Researcher: The target is a DUF559 domain-containing protein from Asticcacaulis.

Target sequence: MDTTRHRLKYELARRFRRTLTPSETRLWLRLRGNPQGIHFRRQHPIGPYIVDFYCTAASLVVEVDGSVHTEDDKARRDEVSTAWLEAQGMMVFRLNGADVMIDPDTAAEDVLELAAKRITARKPD

Starting minibinder: MSEKEEKEFKRKLKEALDKFVKEKFKLAREEDRLVAKGDALAAEDWYEEELDKAYEKFKEDLDAIP

Modelled complex:
Amino acid sequence: MDTTRHRLKYELARRFRRTLTPSETRLWLRLRGNPQGIHFRRQHPIGPYIVDFYCTAASLVVEVDGSVHTEDDKARRDEVSTAWLEAQGMMVFRLNGADVMIDPDTAAEDVLELAAKRITARKPD
Amino acid sequence: MSEKEEKEFKRKLKEALDKFVKEKFKLAREEDRLVAKGDALAAEDWYEEELDKAYEKFKEDLDAIP
Repeated sequence: MDTTRHRLKYELARRFRRTLTPSETRLWLRLRGNPQGIHFRRQHPIGPYIVDFYCTAASLVVEVDGSVHTEDDKARRDEVSTAWLEAQGMMVFRLNGADVMIDPDTAAEDVLELAAKRITARKPD
Repeated sequence: MSEKEEKEFKRKLKEALDKFVKEKFKLAREEDRLVAKGDALAAEDWYEEELDKAYEKFKEDLDAIP
């Protein structure tokens, strides 16, 4: 097998891996089970992207930045994906993984507060 | 590897990815329906299990490409 082919397969499989980072785990434990009646889903597909966490009711994407590997590729893809997602009417909220590790409760409260505000704004009755 | 062979390889990669992404969309829509029926934790557990199966199939599809 060509080492170039092997690397391409590896990179593709790695992009969609199912393993949570420690920071993602801390956040997910606080977002699962519809806290405050707000539902989040992990690894939700939106257009050409798979996002870390998504709340459909709020049109809210939450991404946790925590890896130092492939940062140049990640930063460029983040700018393009954010612009595309925002053009679709979504909000992208990015968390620093270190901040989530230090204070996951505040991170989750910020996410839930933002989601609640967006849900209220979408139901202006 | 020739340019033609590389192009065919990348086409097969895209095909496997497209199949996986379509399955994720299907599962996400079904989870929404299950959540609406009232047991978010059960719906989430079902979704995570089905995604694990879809990801394993995706890896199998990648492995099958020469």

Modeller: Every structure and binding outcome here is a computer prediction, not a measurement.

Researcher: How does the binder mutant L13P stack up against the starting design?

Modeller: Far behind in predicted binding. Binder Leu13, in the first helix, rests against target Leu12, and the mutant has no reliable pose. Proline probably disrupts the helix.

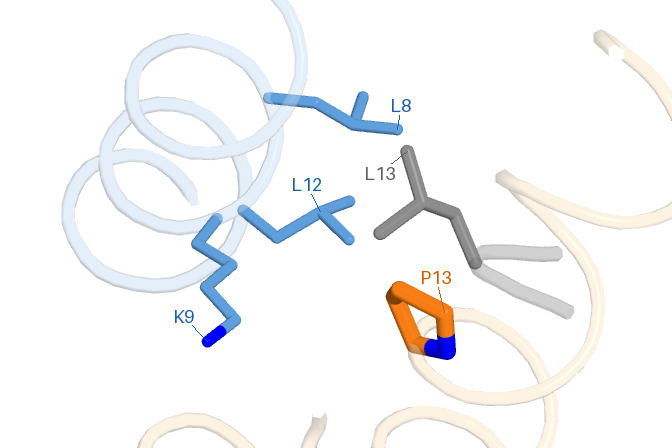
L13P beside target Leu8, Lys9 and Leu12, with the old side chain gray, the new one orange and target residues blue. Throughout, dashed lines are the polar contacts of just the one model drawn; the text goes by what most predictions agree on, which may be fewer bonds.

Researcher: Could L13W boost binding?

Modeller: No, predicted binding falls sharply, again without a dependable pose. Tryptophan is hydrophobic like leucine, but its rigid rings may not fit beside target Leu12.

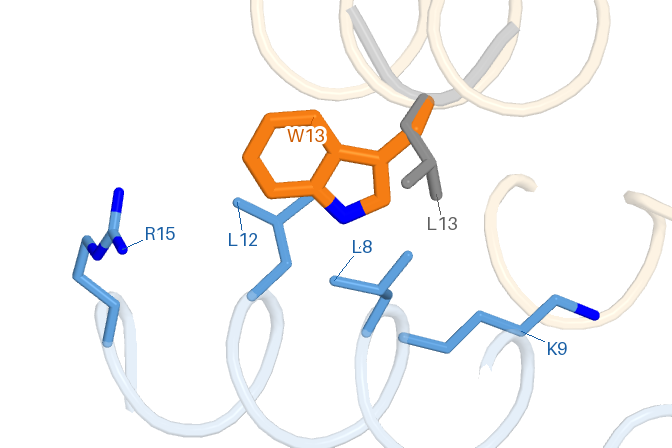
L13W laid onto the earlier pose, with target Leu8, Lys9, Leu12 and Arg15.

Researcher: Can V35A out-bind the incumbent, our best design so far?

Modeller: No, it is predicted to fall short. Binder Val35, in the first helix, touches target His39, and with alanine the placement becomes uncertain. The smaller side chain presumably covers too little surface.

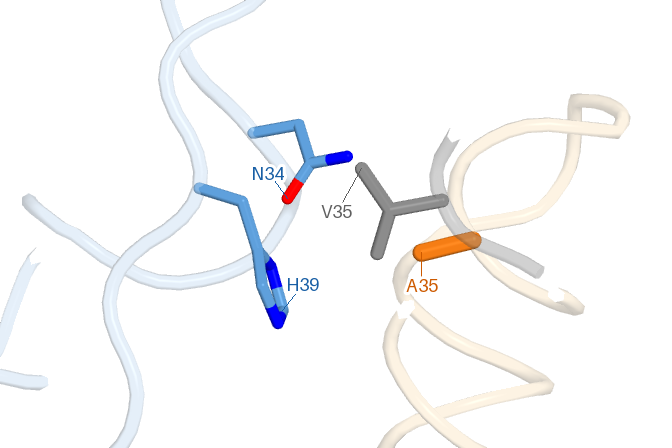
V35A with target Asn34 and His39.

Researcher: Is binding diminished in K24R?

Modeller: No, predicted binding is enhanced, making this the incumbent. Like lysine, the binder's Arg24 lies against target Pro45 and Ile50, but it adds a hydrogen bond to the target's Gln43 backbone, which plausibly explains the gain.

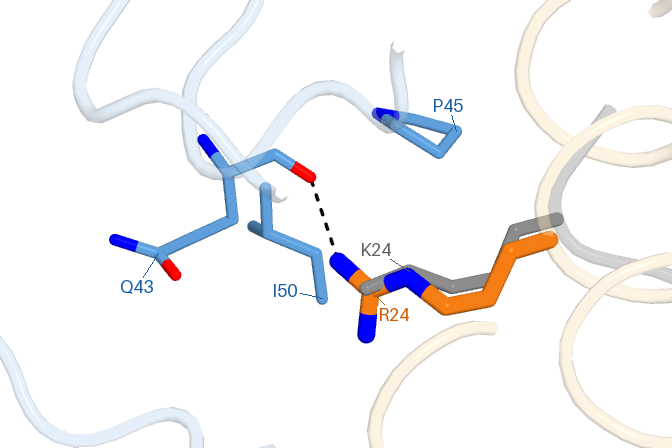
K24R with target Gln43, Pro45 and Ile50.

Researcher: Would M1Q make a stronger or weaker binder?

Modeller: Neither; the prediction is comparable, so the incumbent stays. The binder's terminal Met1 touches target Arg5, while glutamine finds no lasting partner. That contact seems dispensable.

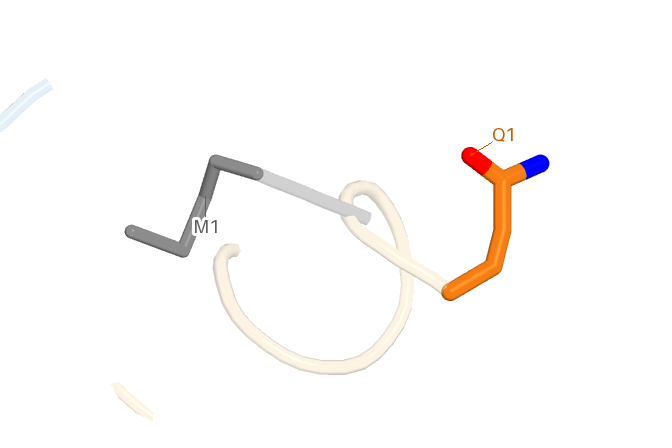
M1Q, with the old binder laid onto the new pose and no target residue close enough to draw.

Researcher: How does a mutant combining L13M, A28E, L41F and L51V compare with the incumbent?

Modeller: Ahead in predicted binding, and all four mutations carry forward. In the binder's first helix, flexible Met13 reaches target Leu8 and Lys9 as well as Leu12, while Glu28 keeps alanine's contacts with target Arg41 and adds a hydrogen bond to His44.

In the second helix, Phe41 still lies on target Arg32 and Gly33, gaining a backbone hydrogen bond to Arg32, and Val51 touches target Arg17 instead of Arg18. Some packing on target His39, Pro45 and Ile50 is lost, and no single mutation can take the credit.

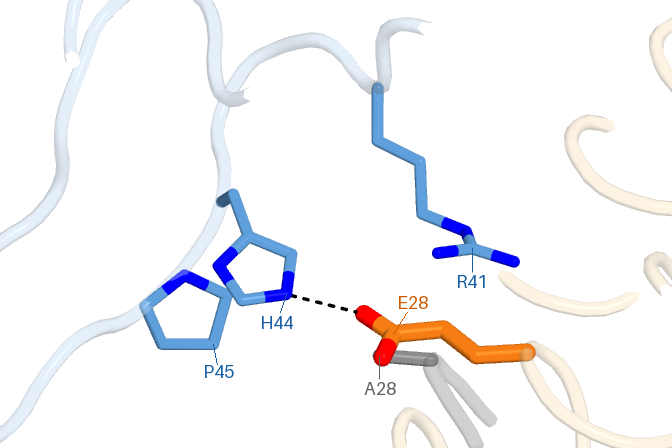
A28E with target Arg41, His44 and Pro45.

Researcher: Could E44L strengthen binding?

Modeller: No, binding is expected to drop. Binder Glu44, in the second helix, forms a salt bridge with target Arg32 and a hydrogen bond to the Gly33 backbone. Leucine still touches target Trp28 and Arg32 but loses those bonds and the His39 contact, suggesting that packing alone is insufficient here.

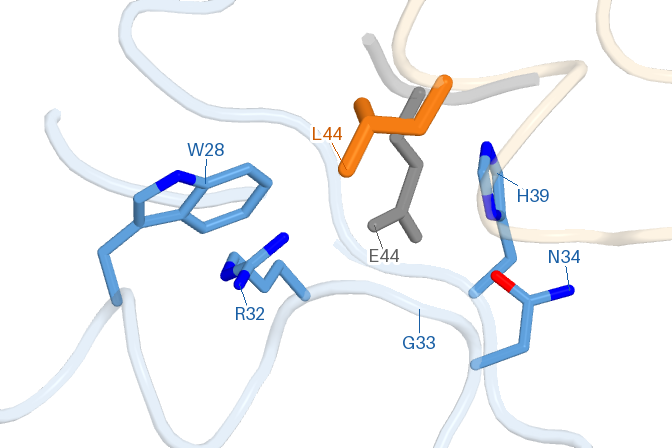
E44L with target Trp28, Arg32, Gly33, Asn34 and His39.

Researcher: Can R24W out-bind the incumbent?

Modeller: Yes, in the prediction it can, and it takes over. Binder Arg24 bonds to the target's Gln43 backbone but sits near the like-charged Arg17. Tryptophan gives up that bond and spreads across target Arg18, Pro45 and Ile50, while binder Glu48 gains a salt bridge to Arg18. Broader packing and less repulsion probably both help.

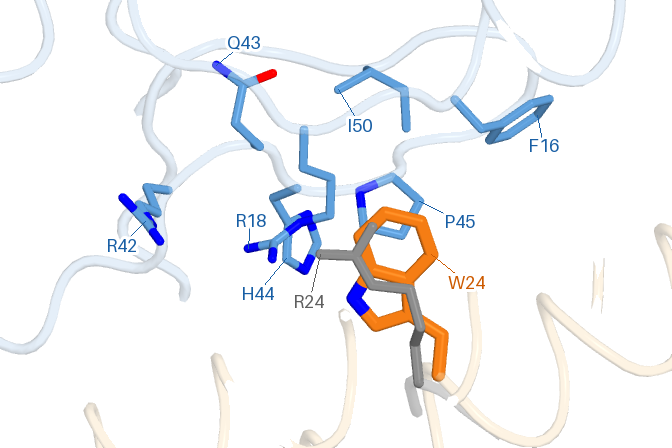
R24W with target Phe16, Arg18, Arg42, Gln43, His44, Pro45 and Ile50.

Researcher: Is binding diminished with M1D, L17D, A40Y and I65A together?

Modeller: Yes, severely in the prediction, with no trustworthy pose. Binder Leu17 normally meets target Phe16, Ala40 nestles against target Gly33 and Asn34, and Met1 and Ile65 touch target Arg5 and Lys9, respectively. Burying aspartate at 17 or crowding the target loop with tyrosine could be costly, but the effects cannot be separated.

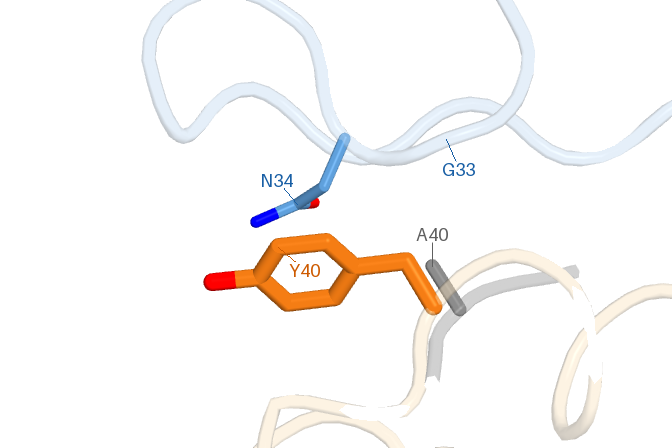
A40Y with target Gly33 and Asn34.

Researcher: Would E48R give a stronger or weaker binder?

Modeller: A much weaker one, as modelled. Binder Glu48, in the second helix, pairs with target Arg18 and Arg42. Arginine replaces those salt bridges with a positive charge beside Arg42, and binder Asp52 also loses its bridge to Arg18. Repulsion is the likely cause.

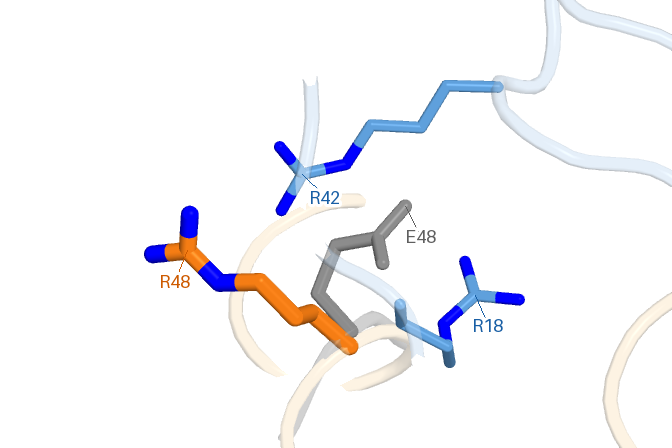
E48R with target Arg18 and Arg42.

Researcher: How does E31Q stack up against the incumbent?

Modeller: Behind it in predicted binding. Binder Glu31, in the first helix, hydrogen-bonds to target His39 and forms a salt bridge with Arg41. Glutamine hydrogen-bonds to both but is neutral, so the charge appears to contribute.

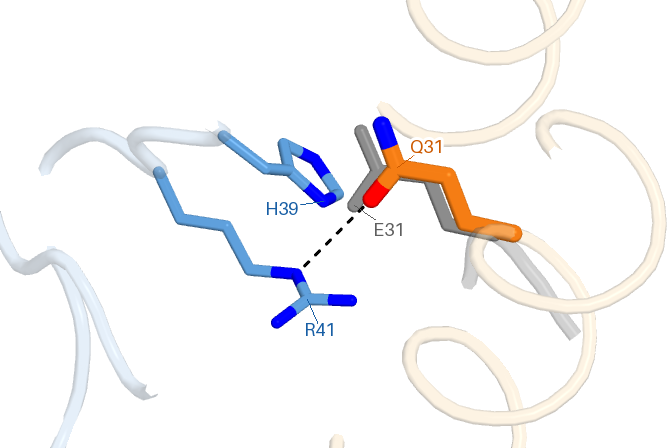
E31Q with target His39 and Arg41.

Researcher: Could E31D boost binding?

Modeller: No, predicted binding drops steeply. Aspartate keeps both bonds to target His39 and Arg41, so its own contacts don't explain this. Binder Trp24 slips off target Arg18 and Ile50 toward Phe16 and Arg17, hinting that the shorter side chain pulls the helix out of position.

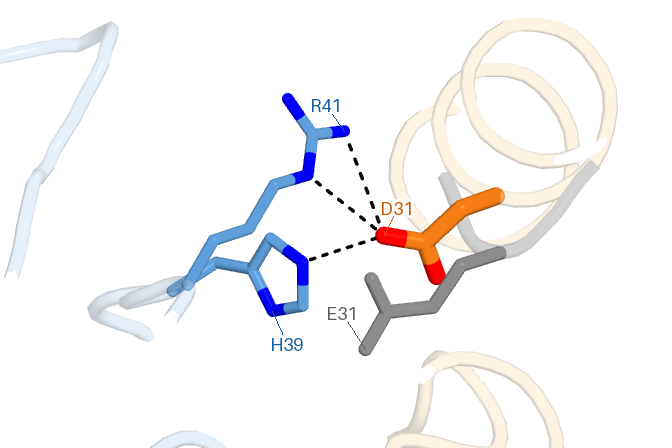
E31D with target His39 and Arg41.

Researcher: Can a mutant with E6A, F9V, E28S and E31D out-bind the incumbent?

Modeller: No, it is predicted to fall far short, with no settled pose. Binder Glu6 has no regular target partner, but Phe9 covers target Arg5, Leu8 and Lys9, and Glu28 engages target Arg41 and His44. Smaller residues may sacrifice those contacts, though E31D alone already fares very poorly.

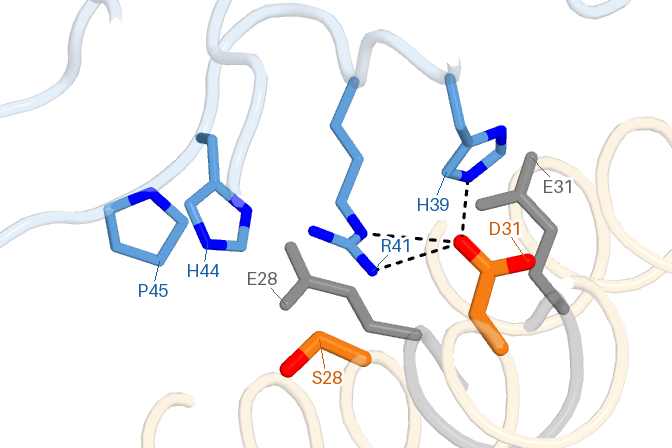
E28S and E31D with target His39, Arg41, His44 and Pro45.

Researcher: Is binding diminished with W24M, E31H, D32Y and E48W?

Modeller: Yes, predicted binding is greatly diminished, and the binder shifts. Its Met24 now meets target Leu29, His31 and Tyr32 bond to target Arg26, and Trp48 lies along target Arg18, Leu20, Thr21 and Pro22. The replaced acids had paired with target Arg18, Arg41 and Arg42, so losing them together plausibly unmoors the binder.

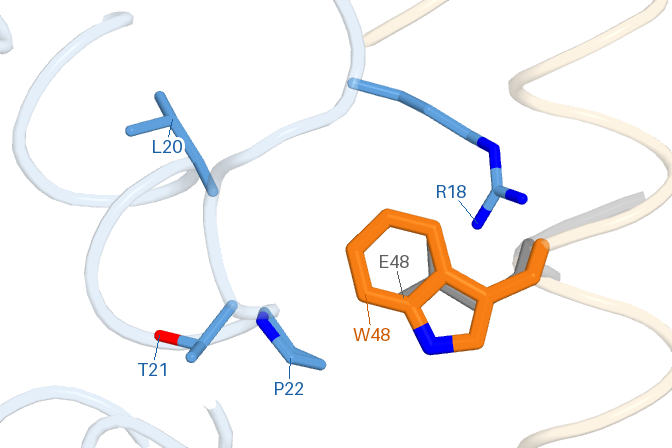
E48W with target Arg18, Leu20, Thr21 and Pro22, the old binder laid onto the new pose.

Researcher: Would you call P66Y a stronger or weaker binder?

Modeller: Far weaker, by prediction. The binder's last residue keeps its backbone hydrogen bond to target Arg5, so the local contact offers no explanation. Farther away, binder Trp24 loses target Arg18 and Ile50, as it does with E31D.

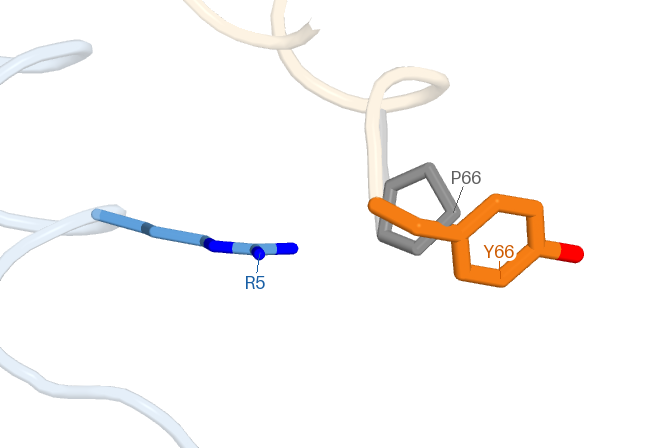
P66Y with target Arg5.

Researcher: Where does a mutant with F9Q, E28N, A40N and E44W stand against the incumbent?

Modeller: Far behind in the prediction, without a convincing pose. It removes the binder's aromatic ring from target Leu8, its acids from target His44 and Arg32, and its small residue from target Gly33 and Asn34. Any of these could contribute.

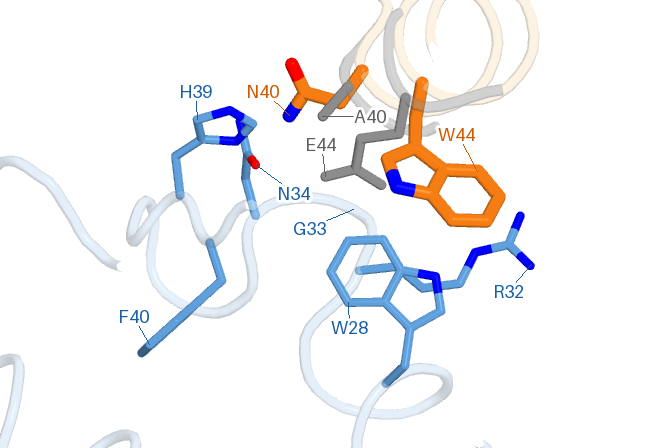
E44W and A40N with target Trp28, Arg32, Gly33, Asn34, His39 and Phe40.

Researcher: Could V21L improve binding?

Modeller: Yes, binding is expected to rise, and this becomes the incumbent. Binder Val21, in the first helix, makes no consistent target contact. The longer leucine reaches target Phe16 and Pro45, probably filling a hydrophobic gap.

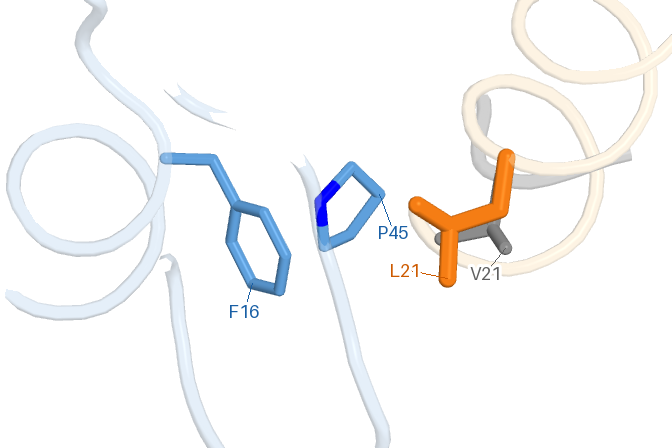
V21L with target Phe16 and Pro45.

Researcher: Can L21M, F25L, A40S and Y47F together out-bind the incumbent?

Modeller: No, predicted binding falls short. Binder Met21 and Ser40 keep their predecessors' partners, and position 25 has no stable target contact either way. Binder Tyr47 rests on target Arg41, whereas phenylalanine only grazes Arg18, and binder Val35 leaves target Asn34. Those losses may outweigh a new salt bridge from binder Glu28 to target Arg41, but no mutation is isolated.

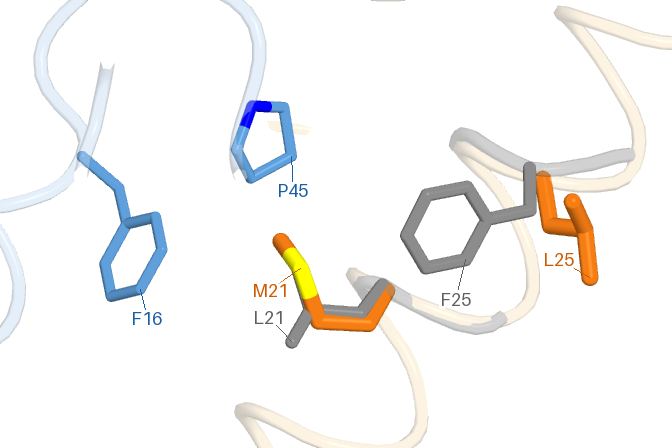
L21M and F25L with target Phe16 and Pro45.

Researcher: Which design comes out best overall?

Modeller: The one carrying L13M, V21L, K24W, A28E, L41F and L51V. It has a confidently modelled interface and far better predicted binding than the start.

Its sequence: MSEKEEKEFKRKMKEALDKFLKEWFKLEREEDRLVAKGDAFAAEDWYEEEVDKAYEKFKEDLDAIP

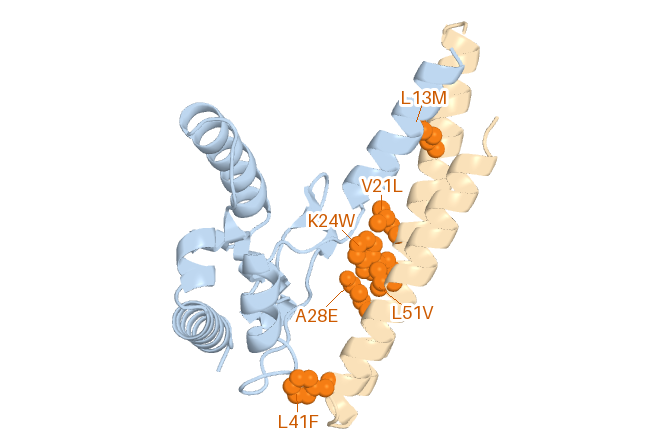
The final complex, with the target pale blue, the binder pale orange and side chains that differ from the start as orange spheres.

Researcher: What does this target want from a binder?

Modeller: The predictions favor acids facing its arginines: binder Glu31 and Asp32 at target Arg41, Glu44 and Asp45 at Arg32, and Glu48 and Asp52 at Arg18, with Glu48 also reaching Arg42. Single mutations support the glutamates at 31, 44 and 48.

They also favor well-fitted hydrophobic side chains: binder Leu21 against target Phe16 and Pro45, and Trp24 across target Arg18, Pro45 and Ile50. Binder Phe9, Met13, Leu17, Phe20 and Tyr55 line the target helix from Arg5 to Phe16, though their individual contributions are less certain.

On the binder, the predictions argue against proline or tryptophan at 13, shortening or neutralizing Glu31, leucine at 44, positive charge at 48, trimming Val35 and replacing Pro66 with tyrosine.